Biochemist: The target is UPF0235 protein KDB31_10990, from Acidimicrobiales.

Its sequence is: MSEAVWAQQTDRGWVLRIRVQPSAGRSKVVGEHGGALKVRVAAPANEGKANAELVRFLAKTLGVSRGSVELVSGERSRDKAVAVQCDADAIQGLASDLRGR

The starting nanobody is: QVQLQESGGGLVQAGGSLRLSCAASGNILSNAVMGWYRQAPGKEREFVAGINVFGTDYADSVKGRFTISRDNAKNTVYLQMNSLKPEDTAVYYCAAKLFFSKPPYWGQGTQVTVSS

The two are predicted to dock like this:
Amino acid sequence: MSEAVWAQQTDRGWVLRIRVQPSAGRSKVVGEHGGALKVRVAAPANEGKANAELVRFLAKTLGVSRGSVELVSGERSRDKAVAVQCDADAIQGLASDLRGR
Amino acid sequence: QVQLQESGGGLVQAGGSLRLSCAASGNILSNAVMGWYRQAPGKEREFVAGINVFGTDYADSVKGRFTISRDNAKNTVYLQMNSLKPEDTAVYYCAAKLFFSKPPYWGQGTQVTVSS
């Protein structure tokens, strides 16, 4: 079982280390870099809109409701910590997909 | 319930140092973002420093002068404050933001006063 350096299991789910890149294109997971999951976010650089799109995108990507995703630090930073209530299989699946690239 | 107890505040001359401590009841450090906030008279409470499992974050006004750290065995978070300035004078509060929980838990605060 591969461990993702950008994800830490907690009693309440997972905390992810995210590096956000603003984009005019669609949101996507770009890869792993510097111990973070790089995520391109299709939103203007406006902090509120980019944060909302990040939450929406991560919920969709991990197959959970938006209430299961919480931005916990880095609200005004591209370096963010995001708490997620999801199964370990979702985290491991994403990590395996990225490493198989 | 989580209880937070700050200590280490006091009066110090400008350029001096203080170390604040925040002892938490319960084993919560891995399930929360811990942080320090401060409130000067007549101002809103403002973020100073935060710590989680991945690292630390600081307000621009304290970067390079303050260091947040934690001791998981003692369930305690610290704020080392160096090169203190009169504008650092405030009540400093410890906070614990448990993931997916309602409002953060707050300590009662500790006064830091920096004289010229």

All the complexes here are computer models, and the binding outcomes are predicted from them, not measured.

Numbering each chain sequentially, is the nanobody's Phe99Glu mutant predicted to bind less well than our baseline, the starting design?

Structural biologist: Yes, less well. Phe99, in CDR3, rests against the target's Val15, Val72 and Ala83, and its backbone hydrogen-bonds to Arg12. With glutamate there is no reliable binding pose, probably because a charge is poorly suited to that nonpolar patch.

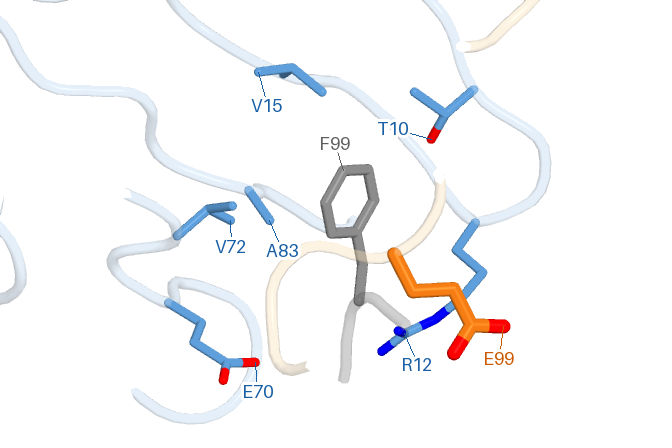
Phe99Glu, with the old side chain in gray, the new one in orange and target residues, including Val15, Val72 and Ala83, in blue. Here and below, any dashes link polar atoms that lie close in one sampled model; only those that persist from model to model count as bonds in the text.

Biochemist: How would you class Phe99Gly: stronger binder, weaker binder or no change?

Structural biologist: Weaker, by prediction. Glycine has no side chain to cover that patch, and the nanobody can't be placed with confidence. Phe99 stays.

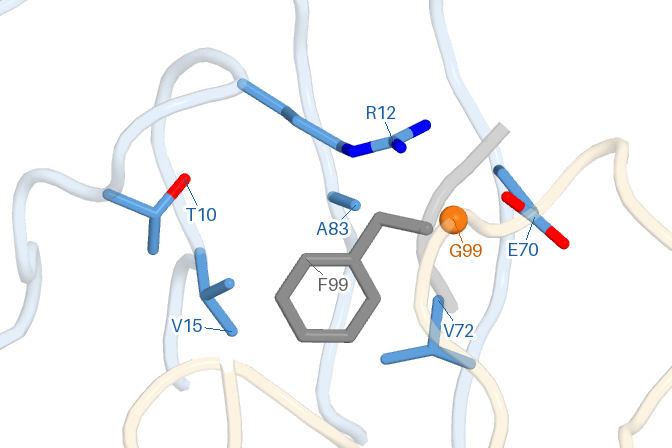
Phe99Gly laid onto the earlier design's pose, near target Val15, Val72 and Ala83.

Biochemist: What does Ser30Asn do to the predicted affinity?

Structural biologist: It raises it, so this mutant becomes the baseline. Serine and asparagine at this CDR1 position both just graze the target's Thr10, so the contacts don't explain the gain.

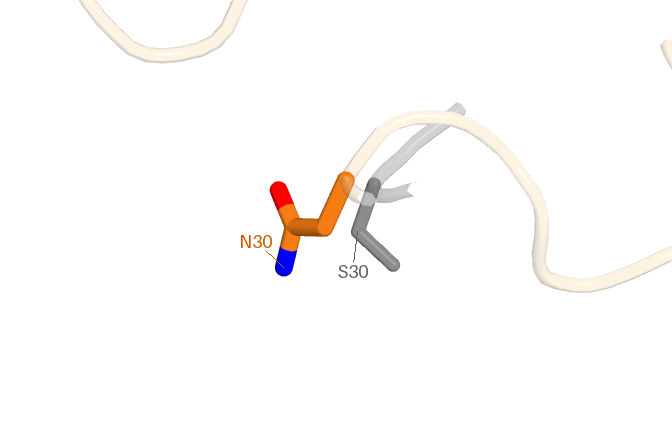
Ser30Asn, with no target residue close enough to be drawn.

Biochemist: Is Ser101Glu expected to bind less well than that new baseline?

Structural biologist: No, about as well. In CDR3, serine's hydrogen bond to the target's Arg12 gives way to a salt bridge and packing with the same arginine. The nanobody's Asn31 also gains a hydrogen bond to target Thr10, and its Lys97 a salt bridge to target Glu70. The cost of taking polar groups out of water may cancel the benefit. Ser101 is retained.

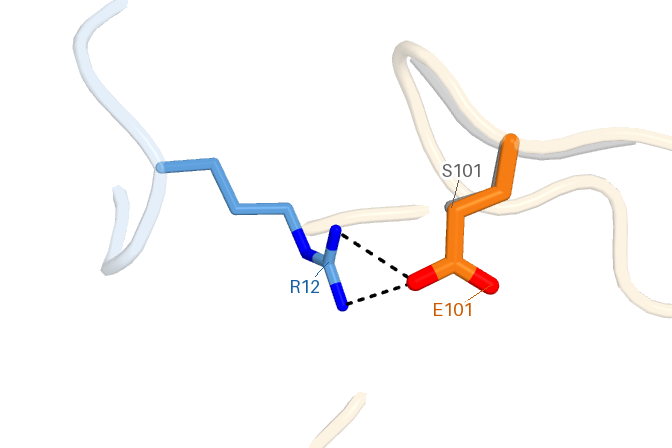
Ser101Glu beside target Arg12.

Biochemist: Is Phe54Tyr stronger, weaker or unchanged?

Structural biologist: It is predicted to be weaker. Phe54, in CDR2, lies across the target's Trp6, Ala7, Gln8, Val15, Leu16 and Arg17. Tyrosine adds hydrogen bonds to the backbone of Trp6, Gln8 and Val15, but gives up the packing against Trp6 and Ala7. Meanwhile the nanobody's Asn31 trades a hydrogen bond to target Asp11 for contacts with Thr10 and Arg12. The new bonds apparently don't repay the losses, and Phe54 stays.

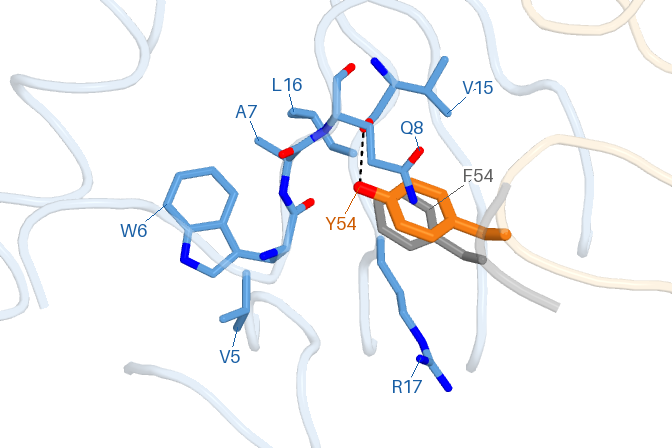
Phe54Tyr among target Trp6, Ala7, Gln8, Val15, Leu16 and Arg17.

Biochemist: How does Val53Gly affect affinity?

Structural biologist: The computed affinity holds steady. Valine, in CDR2, touches the target's Gln8 and Val15, whereas glycine makes a backbone hydrogen bond to Gln8. Either that bond compensates or the side chain contributes little. The baseline keeps valine.

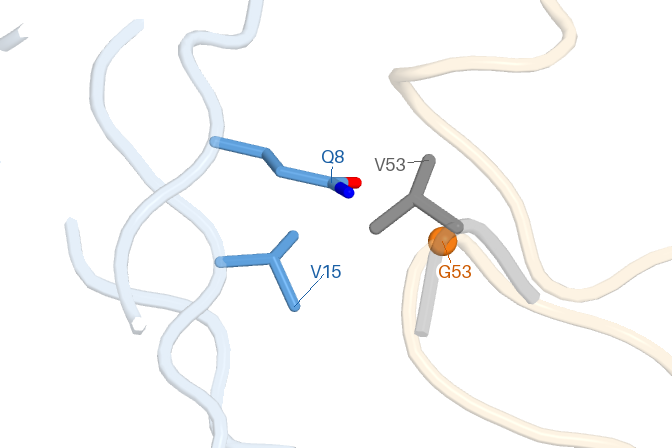
Val53Gly beside target Gln8 and Val15.

Biochemist: Does Phe99Trp bind less well than the baseline in the models?

Structural biologist: Yes, far less well. Phenylalanine here nestles among the target's Thr10, Val15, Val72 and Ala83, while tryptophan yields no dependable pose. It is aromatic too, but its larger double ring may not fit the site.

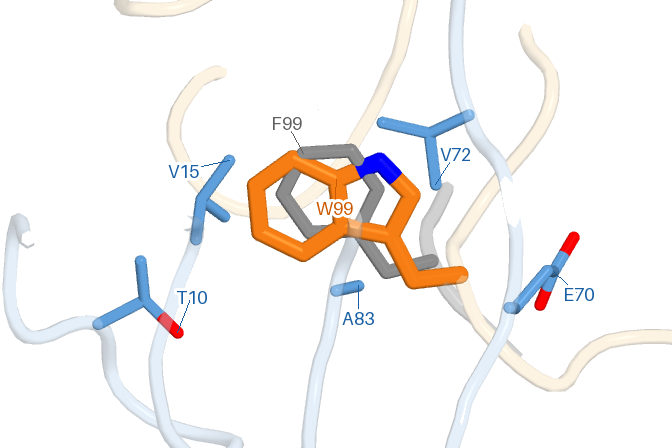
Phe99Trp with target Thr10, Val15, Val72 and Ala83.

Biochemist: Where does Phe99Val fall: stronger, weaker or no change?

Structural biologist: Much weaker, as predicted binding goes, and the pose is uncertain. Valine is nonpolar, but probably too short to span the target's Val15, Val72 and Ala83 as the ring does. Hydrophobicity alone seems insufficient.

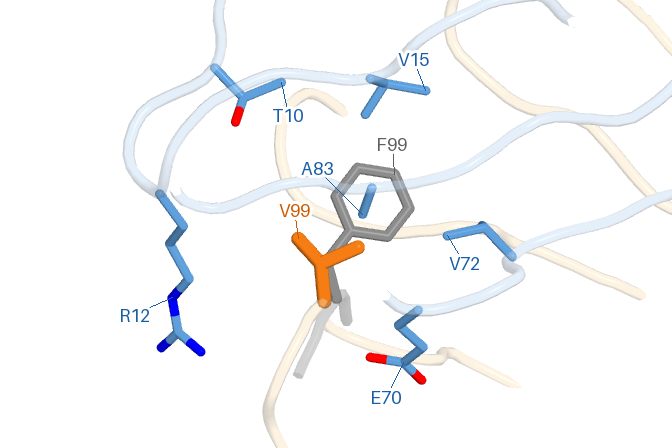
Phe99Val near target Arg12, Val15, Val72 and Ala83.

Biochemist: What happens to affinity with Phe99Asn?

Structural biologist: It is predicted to drop sharply. No convincing complex forms to replace the one in which the ring covers that patch. A small polar amide would presumably shed water there without finding good hydrogen-bonding partners.

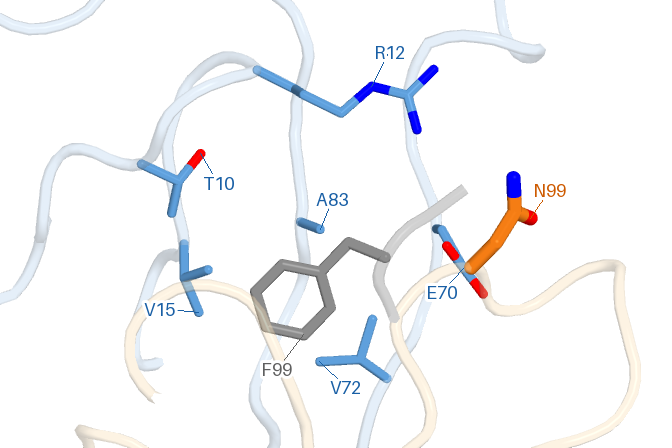
Phe99Asn laid onto the earlier design's pose, with target Val15, Val72 and Ala83.

Biochemist: Is Phe100Ala predicted to bind less well than the baseline?

Structural biologist: Yes, by a wide margin. Phe100, also in CDR3, lies against two stretches of the target, Ser68 to Glu70 and Ala83 to Gln85, and its backbone hydrogen-bonds to Glu70. Alanine's methyl group likely covers too little of that surface, and the mutant has no trustworthy pose. Both CDR3 phenylalanines stay.

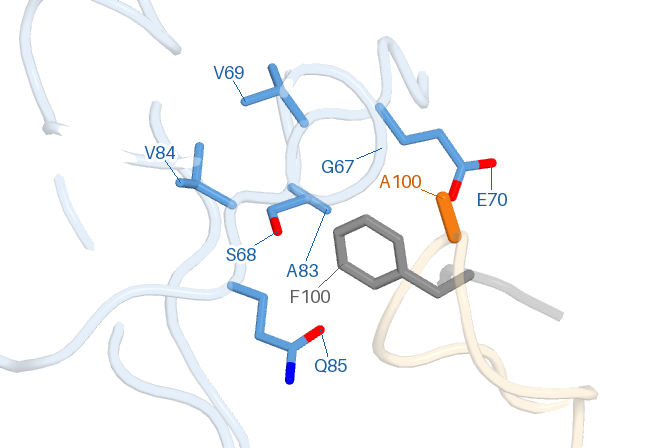
Phe100Ala with target Ser68, Val69, Glu70, Ala83, Val84 and Gln85.

Biochemist: Would you call Asn31Ser a stronger binder, a weaker one or no different?

Structural biologist: Stronger in the predictions, and it becomes the baseline. Asn31, in CDR1, touches the target's Asp11 and hydrogen-bonds to its side chain and backbone. Serine lets go of Asp11 and leans against target Arg12, as the nanobody's Leu98 now does too. The smaller residue may let the loops settle together better, which would explain how a design can lose hydrogen bonds and still improve.

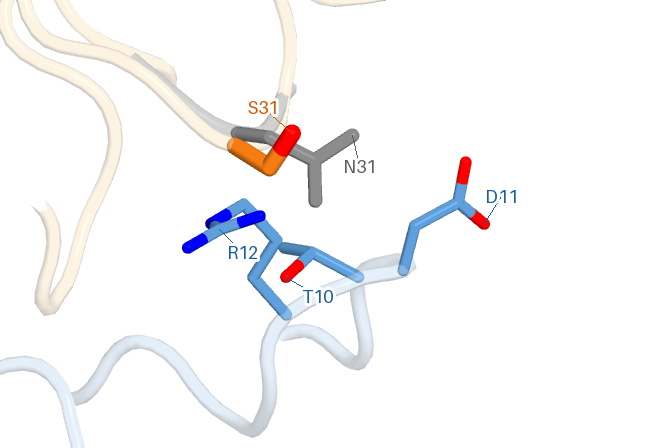
Asn31Ser beside target Thr10, Asp11 and Arg12.

Biochemist: What does Asn30His do to affinity?

Structural biologist: It lowers the modelled affinity, so Asn30 stays. Asparagine brushes the target's Thr10 and Val15, and histidine only Thr10. Such faint contacts offer no clear explanation.

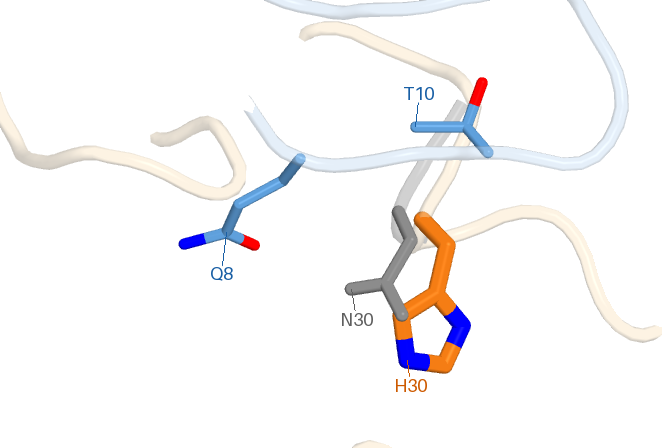
Asn30His near target Gln8 and Thr10.

Biochemist: Should we expect Phe99His to bind less well than the baseline?

Structural biologist: Yes, much less well. Phenylalanine now sits against the target's Arg12 as well as Val15, Val72 and Ala83, but histidine leaves the binding pose unresolved. It keeps a flat ring, though probably one too small and polar for this patch.

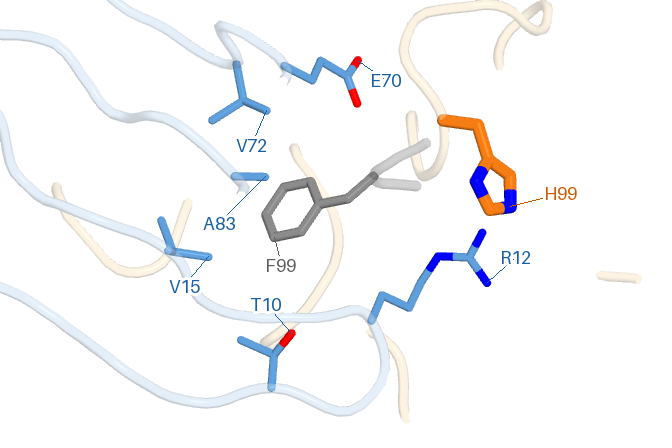
Phe99His laid onto the earlier design's pose, near target Arg12, Val15, Val72 and Ala83.

Biochemist: With the nanobody's Ser31 in place, is Phe54Tyr stronger, weaker or unchanged?

Structural biologist: Predicted binding is essentially unchanged. Tyrosine again exchanges packing against the target's Trp6 and Ala7 for hydrogen bonds to the backbone of Trp6, Gln8 and Val15, and the nanobody's Asn52 now touches target Val72. The same local exchange came with a loss earlier, so its cost seems to depend on the surrounding sequence. The baseline keeps Phe54.

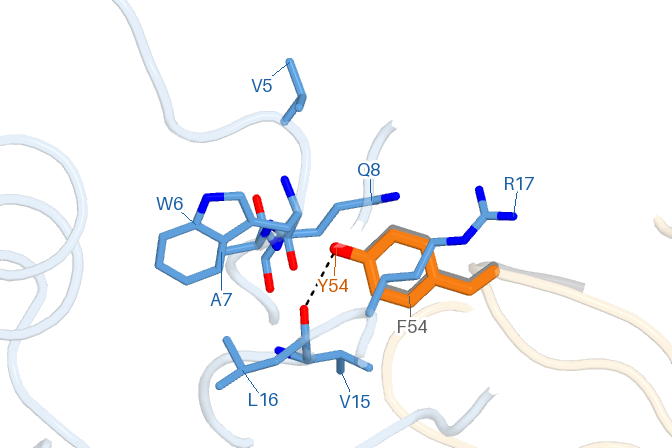
Phe54Tyr with target Trp6, Ala7, Gln8, Val15, Leu16 and Arg17.

Biochemist: How does affinity respond to Phe100Val?

Structural biologist: The prediction falls steeply. Phenylalanine bridges the target stretches around Val69 and Val84, and with valine no credible pose emerges. A short, branched side chain probably can't stand in for the ring's broad face.

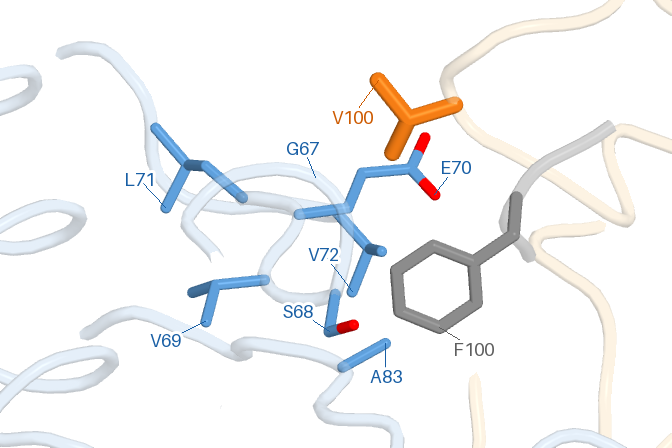
Phe100Val laid onto the earlier design's pose, with target Ser68, Val69, Glu70 and Ala83.

Biochemist: Does Gly55Ile bind less well than the baseline?

Structural biologist: No, it is predicted to bind better, and becomes the baseline. Glycine at this CDR2 position has no consistent contact with the target, while isoleucine reaches the target's Asp79, Lys80 and Ala81. The gain plausibly comes from covering new surface, since even charged residues such as lysine offer nonpolar carbons to lean on.

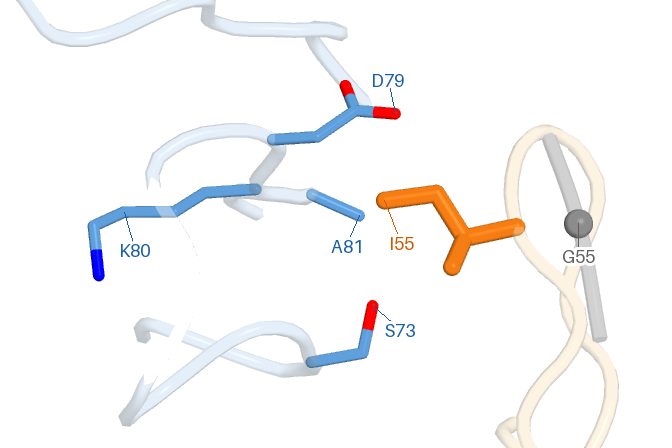
Gly55Ile beside target Ser73, Asp79, Lys80 and Ala81.

Biochemist: Which is Val53Ile: stronger, weaker or no change?

Structural biologist: No real change in computed binding. Both residues touch the target's Gln8 and Val15, so the extra carbon finds no new partner. Together with the glycine result, that suggests a tolerant position. Valine stays.

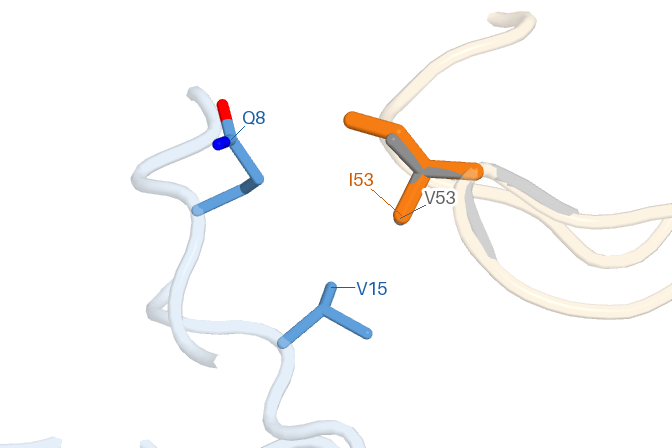
Val53Ile beside target Gln8 and Val15.

Biochemist: What does Phe100Leu do to affinity?

Structural biologist: It greatly lowers the predicted affinity. The ring's contacts along target Ser68 to Glu70 and Ala83 to Gln85 give way to an uncertain pose. Leucine is fairly large and hydrophobic, so the flat aromatic shape probably matters.

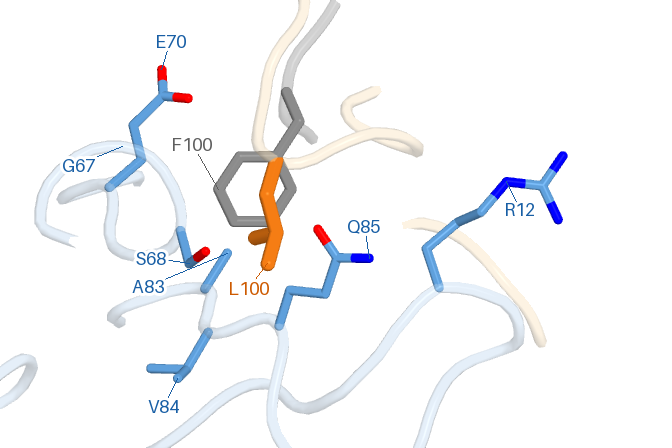
Phe100Leu near target Ser68, Glu70, Ala83, Val84 and Gln85.

Biochemist: Which design comes out best overall?

Structural biologist: Ser30Asn + Asn31Ser + Gly55Ile, which is predicted to bind far better than the starting nanobody, with a confidently modelled interface.

Its sequence is: QVQLQESGGGLVQAGGSLRLSCAASGNILNSAVMGWYRQAPGKEREFVAGINVFITDYADSVKGRFTISRDNAKNTVYLQMNSLKPEDTAVYYCAAKLFFSKPPYWGQGTQVTVSS

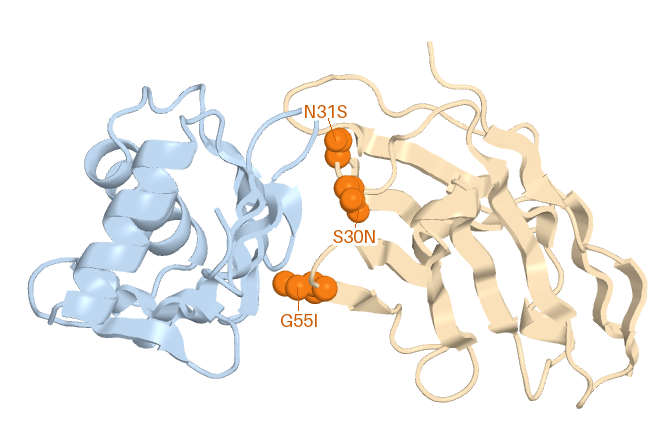
The whole final complex, with the target in pale blue, the nanobody in pale orange and the side chains that differ from the start as orange spheres.

Biochemist: So what does this target want from a binder?

Structural biologist: Above all, the predictions favor phenylalanine at nanobody positions 99 and 100, the first over the target's Val15, Val72 and Ala83, the second across the stretches around Val69 and Val84. Every replacement tried does worse: smaller, polar, charged or bulkier at 99, and aliphatic at 100. They also favor keeping Phe54 against target Trp6 to Gln8 and Val15 to Arg17, where tyrosine at best breaks even.

Around those rings, they favor isoleucine at 55 to reach target Asp79 to Ala81, a small serine at 31 beside target Thr10 and Arg12, and asparagine over serine or histidine at 30, for unclear reasons. In the final model the nanobody's Val33, Asn52, Lys97 and Leu98 meet the target's Val72, Ser73, Glu70 and Arg12, respectively, though no mutation tests their importance. Positions 53 and 101 accept the substitutions tried without benefit. Overall, the predictions favor preserving the aromatic core and extending the packing around it, and give no reason to trade that packing for extra polar bonds.